The surface that this nanobody covers on Immunity protein 22 combines a lysine-bearing helix end, the loop that follows it, a hydrophobic patch and the last residues of the chain.

Target sequence: MKFENKLGKTMYISPTERMKVIHLWMGNTALDEKTYYEYFEQEEKISHFGRNIGLDEEYDEDMIGILPIFEKPVTVQEVLQKKVPIDISSISAAIKAAGQAGINTVNAVFYITDSSITVKEPHQADYNGLSYIGAFKSAL

Starting nanobody: QVQLQESGGGLVQPGGSLRLSCAASGSISSLWGIGWYRQPPGKQREWVATIFGGGTTNYADSVKGRFAISRDNAKNTVYLQMNDLKPEDTAVYYCNAWGATKESWGQGTQVTVSS

Computed backbone of the complex, before any changes:
């Protein structure tokens, strides 16, 4: 189904349908908070985040969640249960994917709930100090 | 940014029950999640429970089976039903709500479980 947004851009997937998929990044970053958040800034250009995942336009800021860097690392299961809107049916798969990337505890997580996004392949080893875990069913 | 106000705290004997409320100043139906946290005396704030926009609920192991989180979108309120309360549940309880790039915390309500 198509529609145009207020900026005249053709939309092929409704916002509701876009929010049914969550793309997840997690890991342990050594960046300070200022540098960490600069990765996502979009000021009339495509952010570093957008370039890393292969976007040719700004990501939808209404779709991204960027958790503050934790003072102490937490387990992958704990953070997924607390504040990541991932469907309960997908939590085991996300833990497994994180484990396959060598990630059992994390100090940082960000995600985007936008099914219109395809993360450019080959996937980078490092997105702002974090790893791409995959796309999952959202809890939204 | 939505404003949150907790209520329903108080003094209760072990084994008792309390229901906490978290009233929001705006619609909660568009929020990605609402959670309860608690800070026991002299300890760090710890997660208790979360309810997501789609209705999924998750609980910390220490409260699973005793606490239940729910919401009433018409009243813009989230509840934490606390049953079989124990002295270790004594804490200031905070609610937290978030959507895309926006997060709010309440001021907290004291729960004291003591004989």

All structures and binding effects here are a prediction model's presumably sensible estimates, and none has been measured. Numbering is sequential along each chain and follows no antibody scheme.

At the start, binder Trp32 in CDR1 lies on the hydrophobic patch, CDR2 meets the loop and the chain's end, and binder Tyr37, Asn96, Trp98 and Glu103 surround target Lys83. Each step makes one or more swaps in the incumbent, the best binder so far.

## Step 1: G54N, T56N, A100G

In CDR2, Gly54 shares a backbone hydrogen bond with target Ala139, and Thr56 grazes target Asp87, Ile88 and Ala139. Ala100 in CDR3 rests on target Asp62. With these swaps, the binder is predicted to grip better, and it becomes the incumbent.

Asn54 keeps the backbone bond and adds a hydrogen bond to target Asp87, Asn56 bonds to the backbone of target Ile88, and binder Gly53 gains a backbone bond to target Ala139. Gly100 makes only faint contact. The added bonds probably help, though no single swap can be credited.

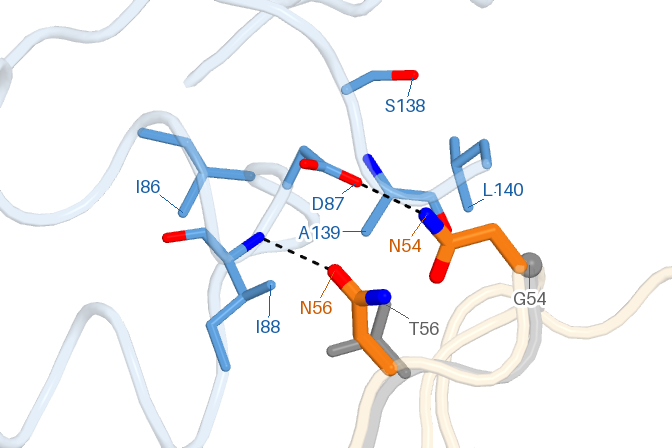
G54N and T56N, with old side chains in gray and new in orange, beside target Asp87, Ile88 and Ala139 in blue. Throughout, dashed lines are the polar contacts of just the one model drawn; the text follows the consensus of the predictions, so the two can differ.

## Step 2: W98Y, E103Y

In CDR3, Trp98 lies against target Lys83, and Glu103 forms a salt bridge with it. Benchmarked against the incumbent, this variant ranks far lower for predicted binding.

The model cannot place it reliably. Shrinking the ring while removing the negative charge may leave the lysine poorly held.

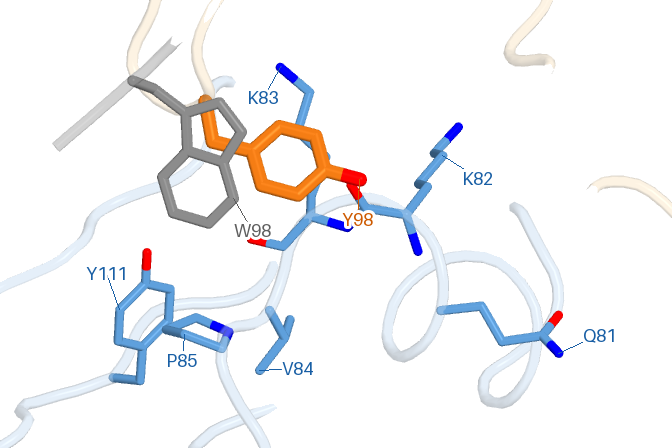
W98Y near target Lys83, with the variant laid onto the incumbent's pose.

## Step 3: W32V, F52L, G53R

Trp32 covers target Met19, Met63, Ile64, Tyr111 and Leu140. In CDR2, Phe52 contacts target Gln81, Lys83, Val84, Pro85 and Ala139, and Gly53 bonds to the last of these. If these swaps are applied, binding is expected to fall sharply.

No dependable pose emerges. Lost aromatic surface could be responsible, as could crowding by the arginine.

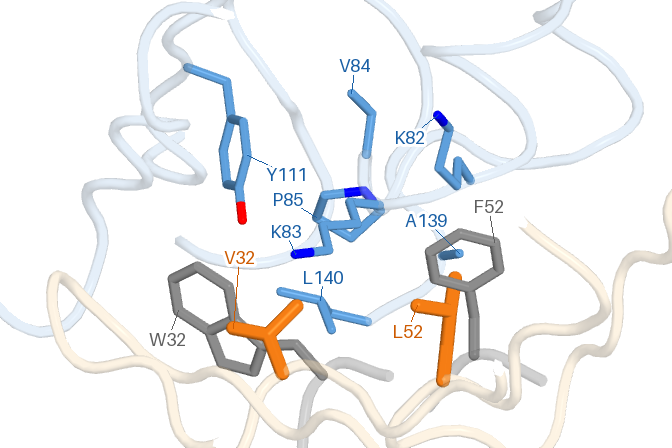
W32V and F52L near target Pro85, Tyr111 and Leu140.

## Step 4: N54H

Asn54 links target Asp87 and Ala139 through hydrogen bonds. Our model suggests that N54H severely hinders recognition of the target.

The new contacts are uncertain. Histidine can form hydrogen bonds too, but its ring may not fit where the smaller amide does.

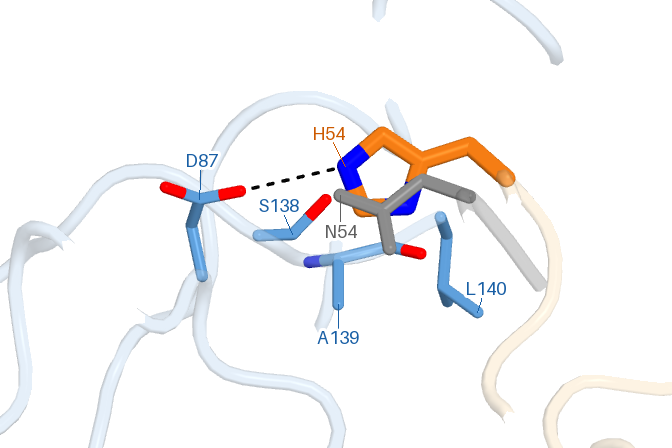
N54H beside target Asp87 and Ala139.

## Step 5: N56G, W98D

Asn56 bonds to the backbone of target Ile88, while Trp98 leans on target Lys83. Together, the swaps greatly weaken predicted binding.

The variant has no trustworthy placement. Aspartate near lysine sounds attractive, but any charge benefit seems insufficient to offset losing both a large ring and an amide.

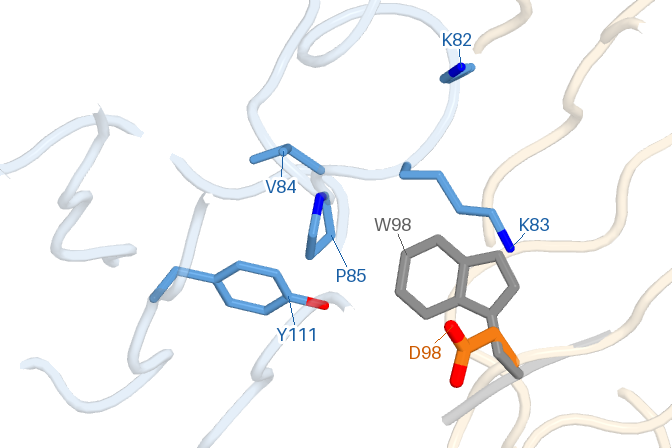
W98D near target Lys83, overlaid on the incumbent's pose.

## Step 6: G53F, N54M, W98I

Gly53 and Asn54 hold the backbone of target Ala139, Asn54 also reaches target Asp87, and Trp98 meets target Lys83. With these swaps installed, the design is expected to prove a far inferior binder.

Its pose is unresolved. Methionine cannot replace the amide's bond to aspartate, though either other swap could also be costly.

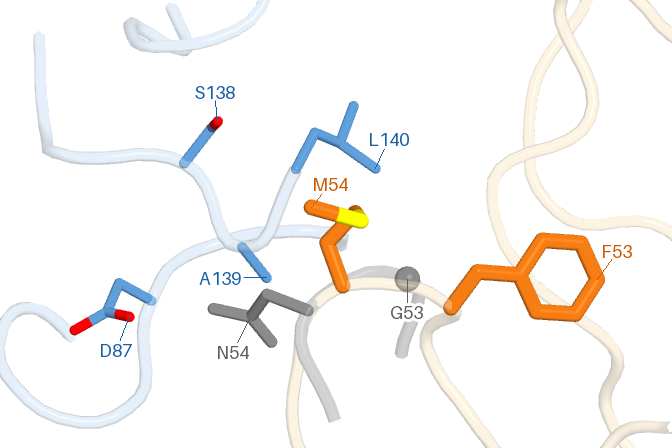
G53F and N54M near target Asp87, Ala139 and Leu140.

## Step 7: F52W, N58L

Phe52 sits on the target loop around Val84, and Asn58 in CDR2 bonds to the backbone of target Gln81. With this pair, the modelled grip is much worse.

No convincing complex forms. Tryptophan may be too bulky here, and leucine's side chain cannot make the hydrogen bond.

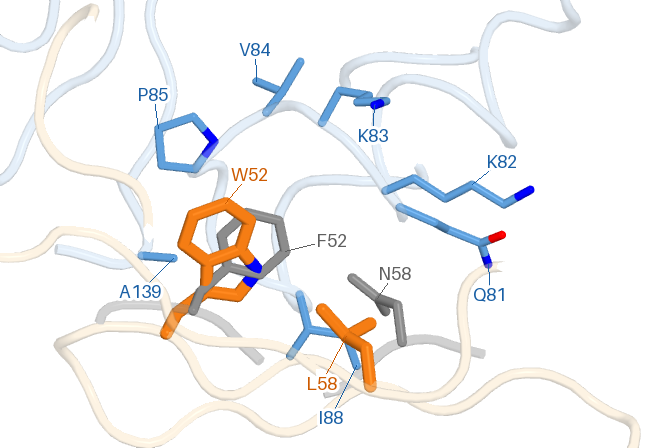
F52W and N58L near target Gln81, Val84 and Pro85.

## Step 8: F52M, T101S

Phe52 spans the target loop and Ala139, whereas Thr101 in CDR3 only brushes target Ile64. Against the incumbent, the variant ranks higher for predicted binding, and both swaps carry forward.

Met52 retains contact with target Val84, Pro85 and Ala139, Ser101 bonds to the backbone of target Ile66, and binder Tyr37 regains contact with target Lys83. A flexible hydrophobic chain and an extra hydrogen bond may both contribute.

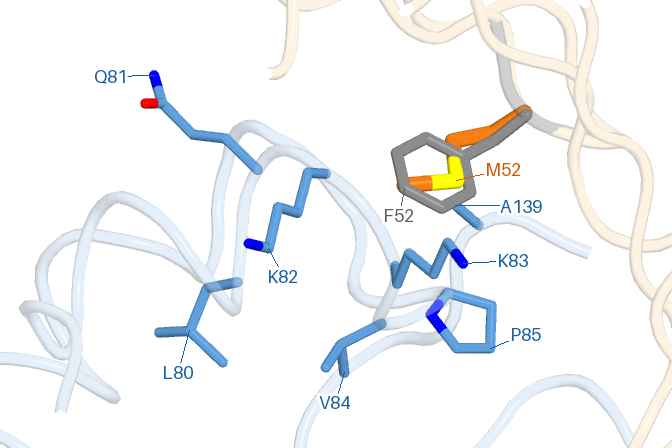
F52M beside target Val84, Pro85 and Ala139.

## Step 9: W98F

Trp98 presses against target Lys83. If W98F alone is applied, computed binding drops steeply.

Phe98 still touches the lysine, and binder Trp32 adds contact with target Thr113, so the contacts do not explain the loss. Tryptophan's broader ring may matter.

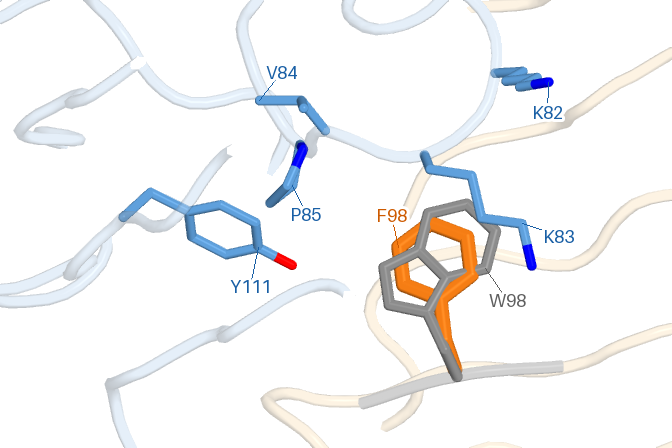
W98F beside target Lys83, Val84 and Pro85.

## Step 10: N56K

Asn56 rests on target Ile88 and bonds to its backbone. The model suggests that N56K strongly impairs recognition.

It offers no reliable pose. Lysine is perhaps too long and mobile to reproduce that close backbone contact.

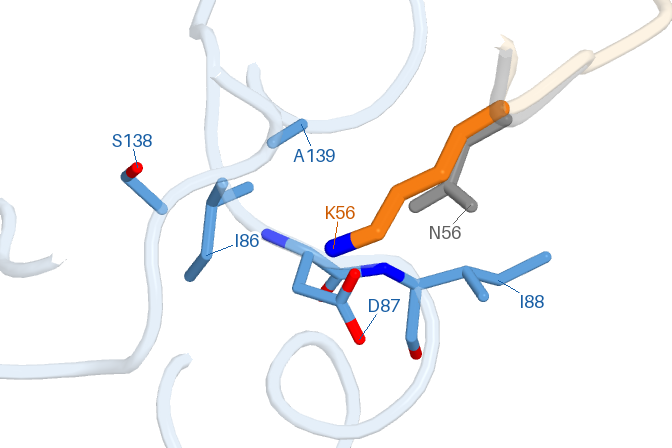
N56K near target Asp87 and Ile88, superimposed on the incumbent's pose.

## Step 11: N54F

Asn54 bonds to target Asp87 and Ala139. N54F weakens predicted binding by a wide margin.

The contacts cannot be read with confidence. Both rings tried here fare badly, which suggests a need for a compact polar side chain.

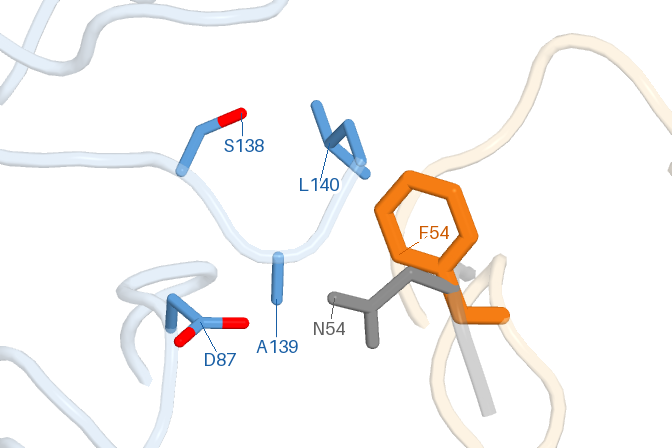
N54F beside target Asp87 and Ala139.

## Step 12: G53A

Gly53 meets target Ala139 through a backbone hydrogen bond. With G53A installed, the design is predicted to be a superior binder and takes over as incumbent.

Ala53 now lies against target Leu140. The backbone bond disappears, as do the contacts of binder Trp32 with target Ile64 and binder Met52 with target Val84. Tucking a methyl group against leucine plausibly outweighs these losses.

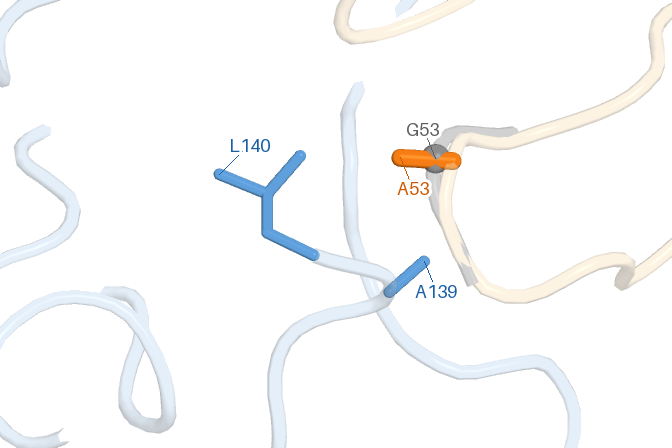
G53A beside target Ala139 and Leu140.

## Step 13: M52F

Met52 touches target Pro85 and Ala139. With phenylalanine restored, the binder grips worse in the model.

Phe52 keeps both contacts and adds target Val84, but binder Trp32 loses target Pro85, and binder Trp98 loses target Val84 and Pro85. The rigid ring may keep these tryptophans from settling against the loop.

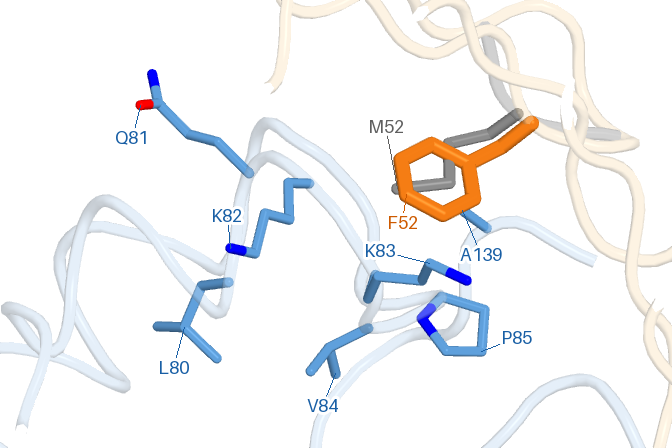
M52F beside target Val84, Pro85 and Ala139.

## Step 14: T50W, N56Y

Thr50 and Asn56, both in CDR2, bond to the target backbone at Lys82 and Ile88 respectively. Compared with the incumbent, the variant ranks far lower for computed binding.

The binder adopts a different pose, with Trp50 on target Leu67 and Pro68, and Tyr56 against target Val84 and Pro85, bonding to the valine's backbone. The original arrangement probably cannot accommodate one or both rings.

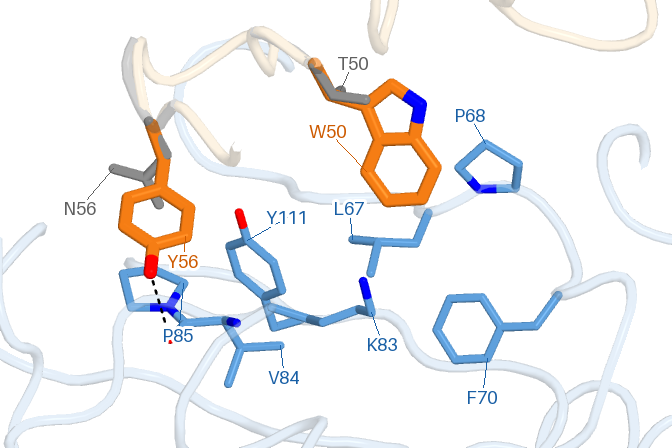
T50W and N56Y near target Leu67, Pro68, Val84 and Pro85, with the old binder laid onto the new pose.

## Step 15: M52Q, S101A

Met52 lies on target Pro85 and Ala139, and Ser101 bonds to the backbone of target Ile66. If both swaps are made, binding is expected to go down markedly.

The pose is uncertain. Glutamine brings polarity to a nonpolar spot and alanine lacks the bonding hydroxyl, so either could be responsible.

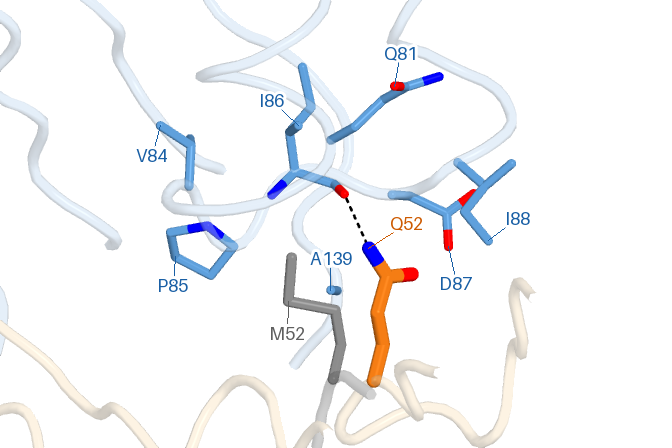
M52Q near target Val84, Pro85 and Ala139.

## Step 16: M52G, W98F, G100Q

Met52 contacts target Pro85 and Ala139, Trp98 covers target Lys83 through Pro85, and Gly100 skims target Ile64, Gly65 and Tyr111. Our model suggests that this combination greatly hinders recognition.

No clear placement results. W98F was costly alone, and removing the methionine side chain may strip further packing from the same target loop.

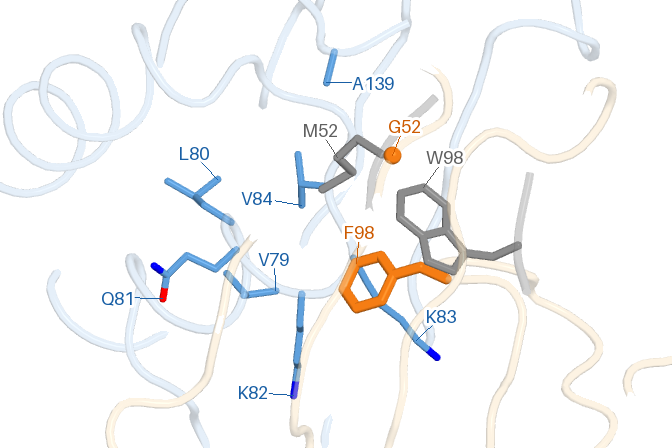
M52G and W98F near target Lys83, Val84 and Ala139, overlaid on the incumbent's pose.

## Step 17: T50S, A53V, S101I

Thr50 and Ser101 bond to the target backbone at Lys82 and Ile66, and Ala53 touches target Leu140. These swaps severely weaken modelled binding.

The new contacts are undetermined. Isoleucine has no hydroxyl, valine may crowd its site and serine offers less packing, but the effects cannot be separated.

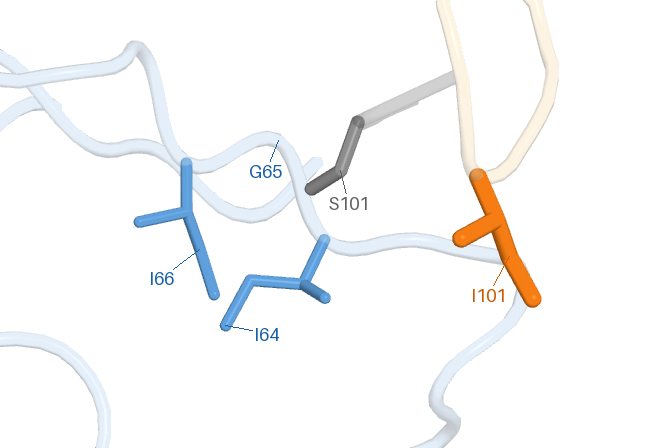
S101I near target Ile64, Gly65 and Ile66, superimposed on the incumbent's pose.

## Step 18: G99R

Gly99 in CDR3 has no consistent contact with the target. With G99R installed, the design is expected to prove a better binder, and the swap is kept.

Arg99 only grazes target Asp62, while binder Trp32 loses contact with target Pro85. Attraction between opposite charges is plausible, but no salt bridge appears, and the contacts leave the gain largely unexplained.

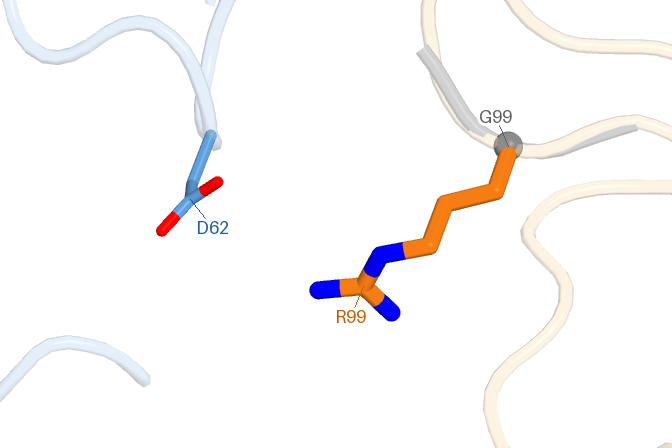
G99R near target Asp62.

## What the target wants

The best design carries F52M, G53A, G54N, T56N, G99R, A100G and T101S. It ranks far above the start for predicted binding, and its interface is modelled with confidence.

Final nanobody: QVQLQESGGGLVQPGGSLRLSCAASGSISSLWGIGWYRQPPGKQREWVATIMANGNTNYADSVKGRFAISRDNAKNTVYLQMNDLKPEDTAVYYCNAWRGSKESWGQGTQVTVSS

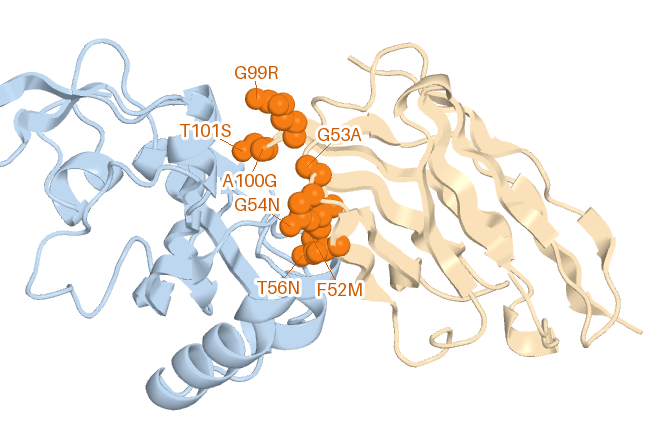
The final complex, with the target in pale blue, the binder in pale orange and side chains that differ from the start as orange spheres.

The predictions favor a binder that surrounds target Lys83 with Tyr37, Asn96, Trp98 and Glu103, and covers the hydrophobic patch with Trp32. Of these, only Trp98 is tested alone, and even phenylalanine is a poor substitute.

In CDR2, they favor flexible, nonpolar Met52, small Ala53 against target Leu140, and compact amides at 54 and 56 to bond with target Asp87 and the backbone of Ile88. Short polar side chains at binder positions 50, 58 and 101 also reach the target backbone, although their individual worth is untested. Arginine is preferred to glycine at 99, on the edge of the interface.

The predictions argue against shrinking Trp98, putting rings at 52 or 54, and placing lysine at 56. More tentatively, they discourage trading the binder's short hydrogen-bonding side chains for hydrophobic bulk.